User: The target is a bacterial BolA family transcriptional regulator.

Target sequence: MITSETLTSYVRKAMPDAQVSVTDKTGALDHLAVRIVSNAFKDKNLLDRHRMVYQALNEPMKDGRIHALEIKADTPDGN

Starting nanobody, numbered sequentially along the chain: EVQLVESGGGLVQPGGSLRLSCAASGFTSRRTVHSWVRQAPGKGLEWVATISNPTGTIDYVDSVKGRFTISRDNAKKSLYLQMNSLRAEDTAVYYCARFDVLDPDKFYRGQGTLVTVSS

Co-folded model of the target and the binder:
């Protein structure tokens, strides 16, 4: 299981300006909906944005702290 | 050997329907993101729809919500995209794409199937 604070720290290591919102889908902190707002997504298509997020969270995915993610990856100006 | 093969594209009138298929082989991973992406003439690659294993979580780009349905058949190792109420702006080469969530740098994409929506 991963806390939203620890998840946010992983995301910000890759995307320092990120604003991160985390929703626990199961109540067990292992199936999460995350919304990440960062300028790092500028000019990236949605698939590449998803890959960037999985790259940032690779360690907690590999060690089982996260079983599933639903991702919203936006820029600060709305896309 | 890893392979993704798309089929089902064609010429269709606005308001019509098509069903795209993607046959996947050589993949052993349990946690994958399997997607449809498209490239319109002269444009970049646009993500369309995603289905995740094992959760079955589905997501669509807003422009296709309510019109397109992604599905899979794990026994046939196939991914589908049912496209209804087609519009001219849906004209594109459609690719199925896949990556393992534990190894997101290894991205696989097929050769694509052309969908043309024209009156």
């Amino acid at each position: 299981m991963i806390t939203s604070e620890t998840l946010t720290s992983y995301v910000r290591k890759a995307m320092p300006d990120a604003q991160v919102s985390v929703t626990d889908k199961t109540g067990a902190l292992d199936h999460l909906a995350v919304r990440i707002v960062s300028n790092a997504f500028k000019d990236k298509n949605l698939l590449d944005r998803h890959r960037m997020v999985y790259q940032a969270l690779n360690e907690p995915m590999k060690d089982g702290r996260i079983h599933a993610l639903e991702i919203k990856a936006d820029t600060p100006d709305g896309n | 050997e890893v392979q993704l093969v798309e089929s089902g594209g064609g010429l269709v009138q606005p308001g019509g329907s098509l069903r795209l298929s993607c046959a996947a082989s050589g993949f052993t991973s349990r946690r994958t993101v399997h997607s449809w992406v498209r490239q319109a003439p002269g444009k970049g690659l646009e993500w369309v729809a995603t289905i995740s294993n094992p959760t079955g979580t589905i997501d669509y780009v807003d422009s296709v919500k309510g019109r397109f349905t992604i599905s899979r058949d794990n026994a046939k190792k196939s991914l589908y995209l049912q496209m209804n109420s087609l519009r001219a702006e849906d004209t594109a080469v459609y690719y199925c794409a896949r990556f393992d969530v534990l190894d997101p740098d290894k991205f696989y994409r097929g050769q694509g199937t052309l969908v043309t929506v024209s009156s």

Advisor: All structures and effects on binding discussed here come from predicted complexes and their scoring, not from measurement.

User: What happens with R to S at position 31 and S to I at position 35, both in the binder's CDR1?

Advisor: The pair is disfavored by the calculation. Binder R31 originally hydrogen bonds to the backbone of target I66, while binder S35 only grazes target L47. Serine may be too short to keep that bond, but the mutant has no reliable pose, and neither mutation can be blamed alone.

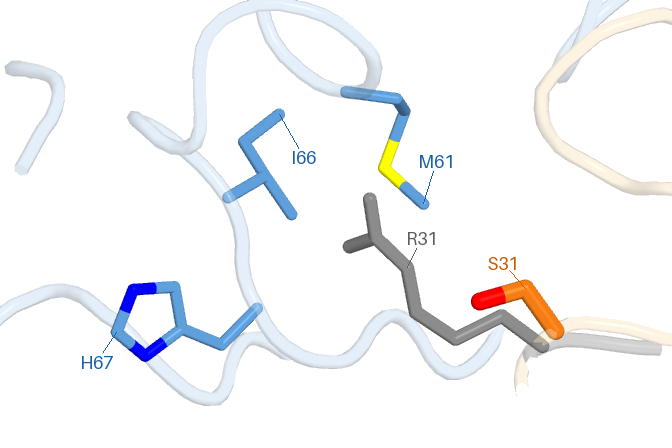
R to S at position 31, with the old side chain gray, the new one orange, and target M61, I66 and H67 blue. Dashes in these pictures mark polar contacts in a single prediction; the text follows the consensus of the predictions, so the two can differ.

User: And T to D at position 57 in CDR2, with L to V at position 102 in CDR3?

Advisor: This is a far poorer predicted binder. Binder T57 hardly reaches target E70, whereas binder L102 rests against target M61 and K62 and hydrogen bonds through its backbone to target N58. The mutant cannot be placed confidently. Valine's shorter reach could contribute, as could putting aspartate near a glutamate.

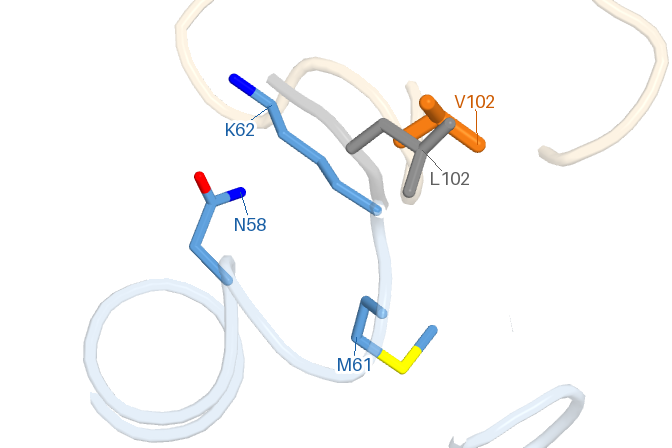
L to V at position 102, overlaid on the earlier pose beside target N58, M61 and K62.

User: What about V to P at position 101 in CDR3?

Advisor: It is predicted to weaken binding greatly. Binder V101 lies against the hydrophobic surfaces of target Y54 and M61, and no dependable pose emerges with proline. Proline restricts the backbone and lacks an amide hydrogen, so it may distort the loop.

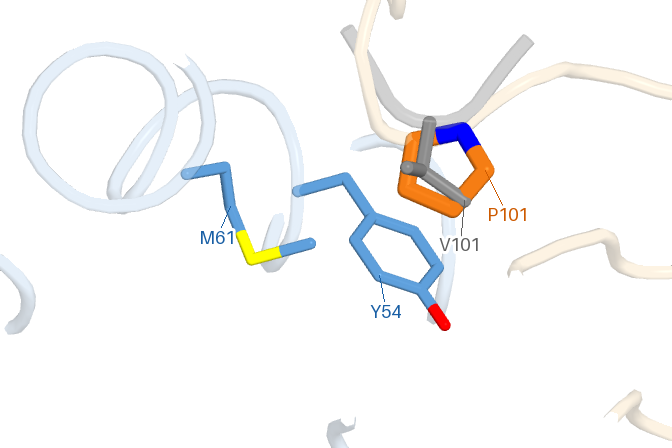
V to P at position 101, with target Y54 and M61.

User: How does V to Y at position 33 in CDR1 fare with P to Y at position 104 in CDR3?

Advisor: The calculation strongly disfavors it. Binder V33 and P104 both touch target Y54, and the proline also meets target Q55 and makes a backbone hydrogen bond to target R51. The new contacts are uncertain. Bulky tyrosines might crowd this helix, though their effects cannot be separated.

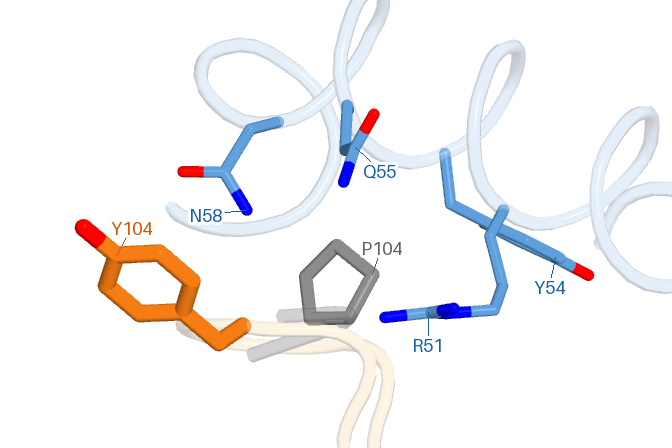
P to Y at position 104, overlaid on the earlier pose near target R51, Y54, Q55 and N58.

User: What does F to M at position 99 in CDR3 do?

Advisor: The mutant is far inferior by the score. Binder F99 sits against target L47, R51 and Y54, while the methionine version finds no convincing pose. Methionine is hydrophobic but flexible, which suggests that hydrophobicity alone is insufficient here.

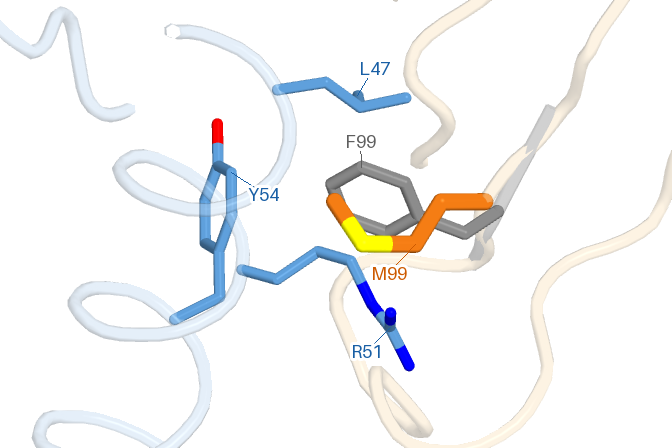
F to M at position 99, with target L47, R51 and Y54.

User: And F to A at position 99?

Advisor: A much weaker binder is expected. Alanine removes the ring that contacts target L47, R51 and Y54, probably leaving a gap, although the modelled complex is too uncertain to show it.

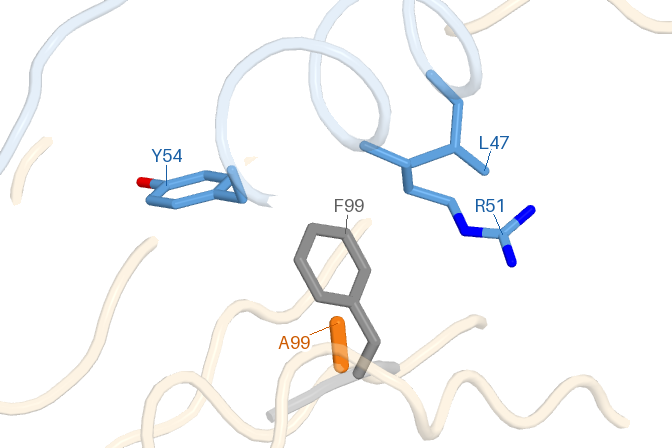
F to A at position 99, overlaid on the earlier pose beside target L47, R51 and Y54.

User: What about F to V at position 99?

Advisor: This too is heavily disfavored by the calculation, with no trustworthy pose. Valine is short and branches close to the backbone, so it presumably cannot span target L47, R51 and Y54 as the ring does.

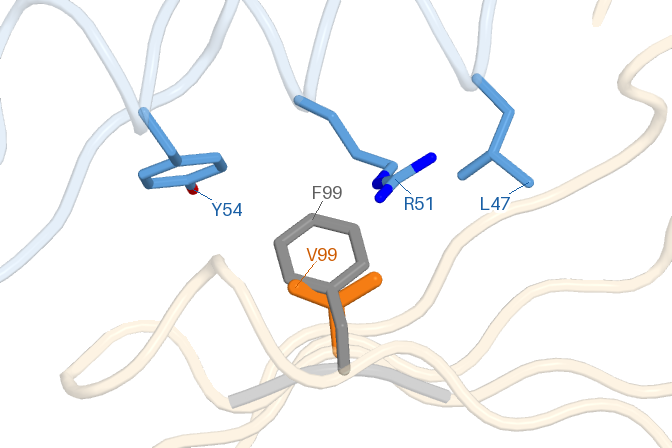
V replacing F at position 99, overlaid on the earlier pose with target L47, R51 and Y54.

User: How does L to S at position 102 fare?

Advisor: Binding is predicted to weaken sharply, so the start remains the running best. Serine could in principle keep the backbone bond to target N58, but offers little to replace leucine's packing against target M61 and the hydrocarbon stem of K62. That is an inference, since the mutant's placement is unresolved.

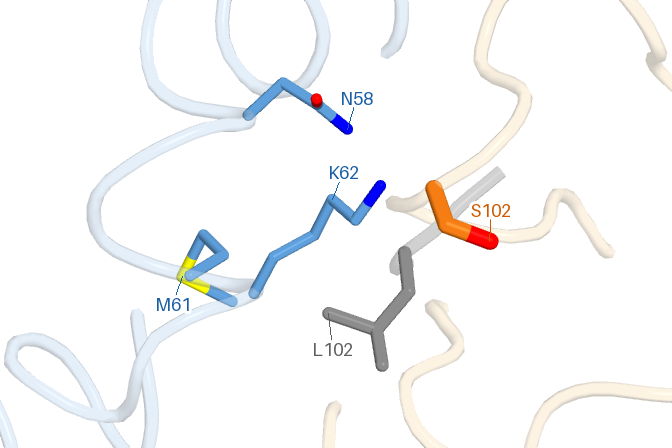
L to S at position 102, with target N58, M61 and K62.

User: What about F to L at position 107 in CDR3?

Advisor: It is a better predicted binder and becomes the running best. Both side chains lie against target L47 and R51, so the contacts do not explain the gain. The smaller leucine may simply fit more comfortably.

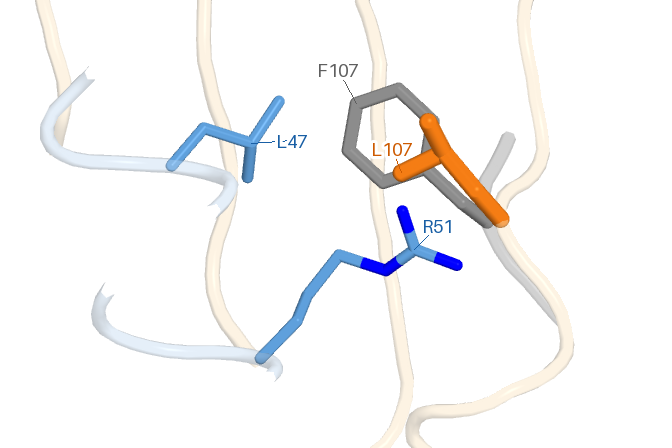
F to L at position 107, with target L47 and R51.

User: With that carried forward, what does F to I at position 99 do?

Advisor: It is far inferior by the score. In the running best, binder F99 touches target L47, H50, R51 and Y54, of which isoleucine keeps only R51. A branched aliphatic side chain apparently cannot cover the same surface as the flat ring.

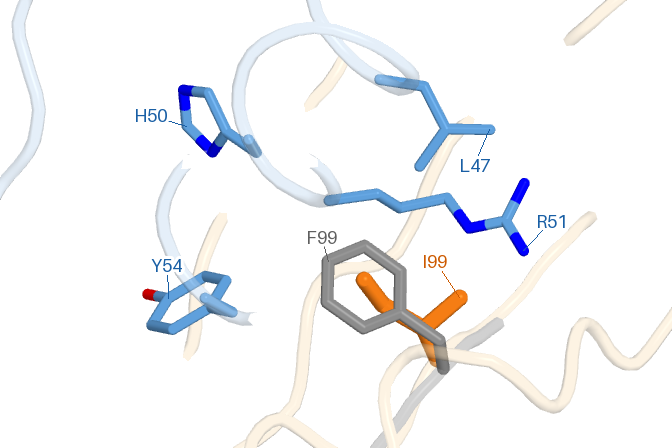
F to I at position 99, with target L47, H50, R51 and Y54.

User: And L to W at position 102 together with L to Y at position 107?

Advisor: The combination is expected to be a much weaker binder. Before the change, binder L102 contacts target N58, M61 and K62, and binder L107 contacts target L47 and R51. Afterwards no pose is reliable. Either larger ring might fit poorly, but this mutant cannot tell us which.

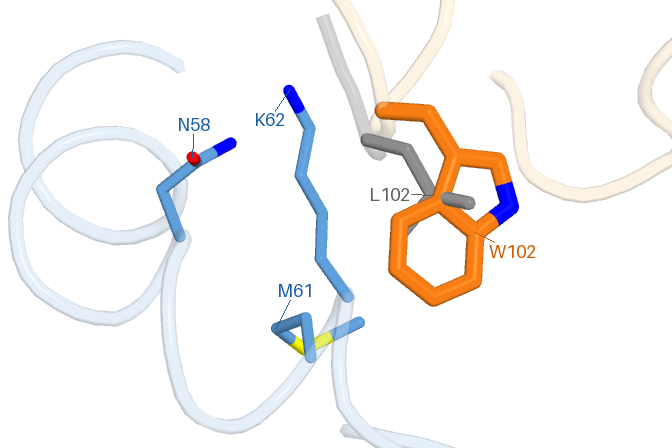
L to W at position 102, with target N58, M61 and K62.

User: What happens with F to H at position 99?

Advisor: The calculation disfavors it strongly, leaving its contacts undetermined. Histidine keeps a flat ring but is smaller and more polar. The patch formed by target L47, H50, R51 and Y54 seems to need both phenylalanine's shape and its nonpolar character.

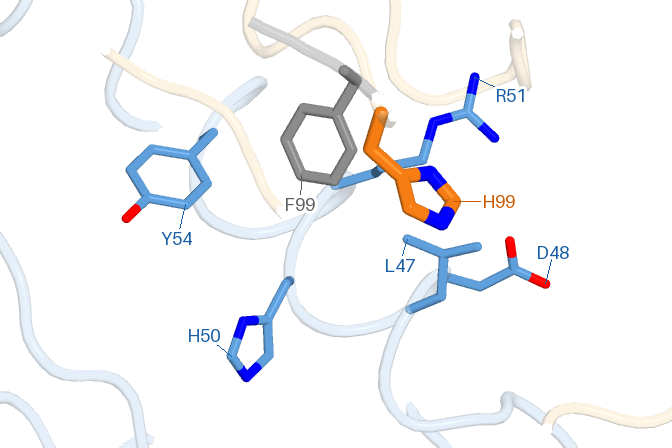
F to H at position 99, overlaid on the earlier pose near target L47, H50, R51 and Y54.

User: How about S to V at position 35 with P to Q at position 104?

Advisor: That gives a far poorer predicted binder, without a settled pose. In the running best, binder S35 touches target L47, and binder P104 has its backbone bond to target R51 and its packing against target Y54 and Q55. Both mutants that replace this proline fare badly, so its rigidity may matter, but each carries another mutation.

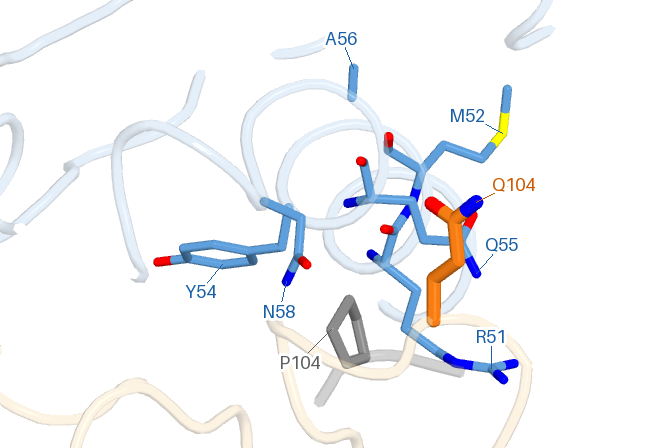
P to Q at position 104, overlaid on the earlier pose near target R51, Y54, Q55 and N58.

User: What does L to W at position 102 do alone?

Advisor: It is predicted to weaken binding greatly. Tryptophan keeps the backbone bond to target N58 and still meets target M61 and K62, so the contacts leave the loss unexplained. Given the serine result, I infer that this site prefers a hydrophobic side chain of about leucine's size.

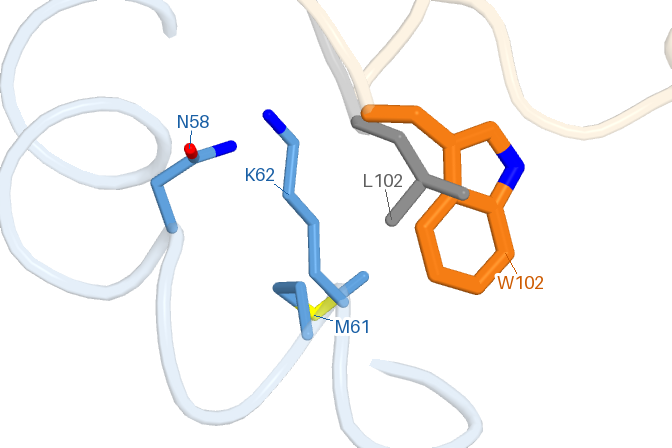
L to W at position 102 alone, with target N58, M61 and K62.

User: And S to D at position 52 in CDR2?

Advisor: The calculation favors this mutant, making it the running best. Binder S52 has no consistent target contact, whereas aspartate hydrogen bonds to target H50 and Y54 and also rests against that histidine. A carboxylate can accept hydrogen bonds from both side chains, which plausibly outweighs the accompanying loss of binder L107's contacts with target L47 and R51.

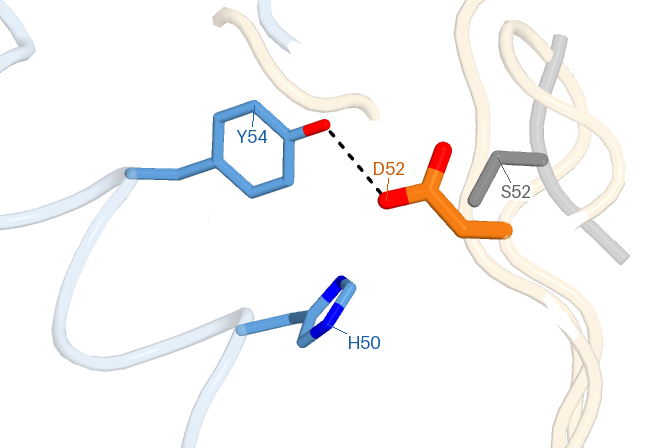
S to D at position 52, with target H50 and Y54.

User: What about R to E at position 30 with R to K at position 31, in CDR1?

Advisor: The pair is superior by the score, and both join the running best. Binder position 30 has no lasting target contact before or after. Binder R31, by now hydrogen bonded to the backbone of target H67, gives way to a lysine that only brushes target Y54 and L69.

Elsewhere, binder V33 shifts from target Y54 to H50, and binder framework residue W47 from target L46 to L47. Binder P54 gains contact with target E70, while binder S35 loses target L47. The benefit may come from this resettling, but neither mutation can be credited alone.

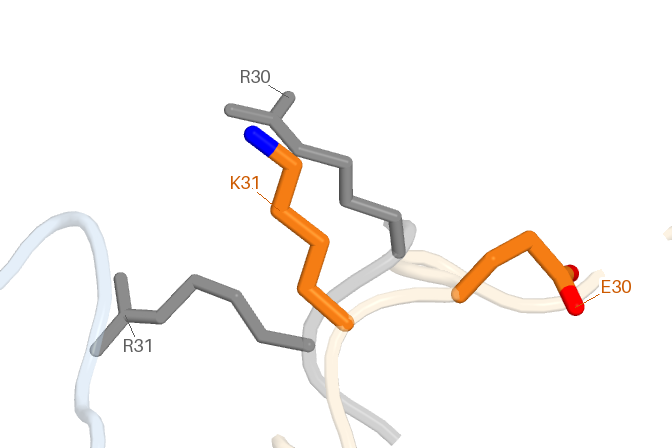
R to E at position 30 and R to K at position 31, with the old binder overlaid on the new pose and no target residue near enough to draw.

User: How does P to K at position 54 in CDR2 fare?

Advisor: It is expected to be a much weaker binder and is not kept. Binder P54 lies against target E70, and the lysine mutant has no credible pose. Although lysine could pair with glutamate, proline's compact shape or its hold on the loop may matter more.

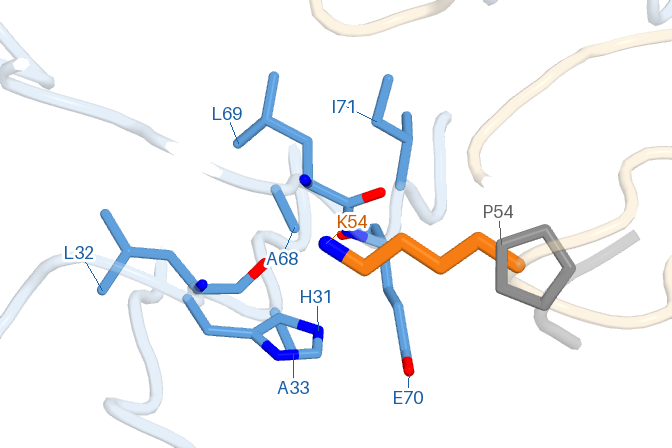
P to K at position 54, overlaid on the earlier pose near target H31, A68, L69, E70 and I71.

User: Which design is best overall?

Advisor: It combines R to E at position 30, R to K at position 31, S to D at position 52 and F to L at position 107. It is a far better predicted binder than the start, with a confidently modelled interface.

Its sequence: EVQLVESGGGLVQPGGSLRLSCAASGFTSEKTVHSWVRQAPGKGLEWVATIDNPTGTIDYVDSVKGRFTISRDNAKKSLYLQMNSLRAEDTAVYYCARFDVLDPDKLYRGQGTLVTVSS

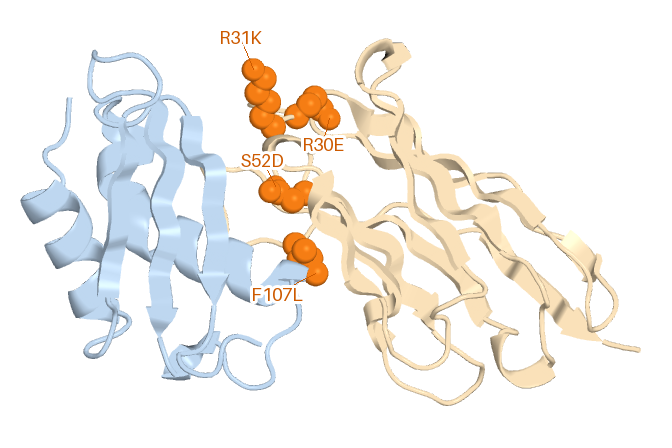
The whole final complex, with the target pale blue, the binder pale orange and side chains that differ from the start as orange spheres.

User: What does this target want from a binder?

Advisor: The predictions favor a closely fitted, largely hydrophobic CDR3 against the target's helices. At binder position 99 they prefer phenylalanine, covering target L47, H50, R51 and Y54, over every replacement tried. Binder V101 and L102 supply aliphatic packing on target M61, and leucine is preferred to phenylalanine at binder position 107, beside target L47. Hydrogen bonds run from the backbone of binder L102 to target N58, from the backbones of binder P104 and D105 to target R51, and from binder D105 to target Q55.

Outside CDR3, they favor aspartate at binder position 52 against target H50, although its hydrogen bonds do not persist in the final model, and proline at binder position 54 against target E70. Binder E30 and K31 are favored as a pair, despite little direct contact.

The calculations argue against aliphatic or polar replacements at binder position 99, proline at 101, serine or tryptophan at 102, and lysine at 54. Replacing binder P104 also looks risky, though that evidence comes only from paired mutations.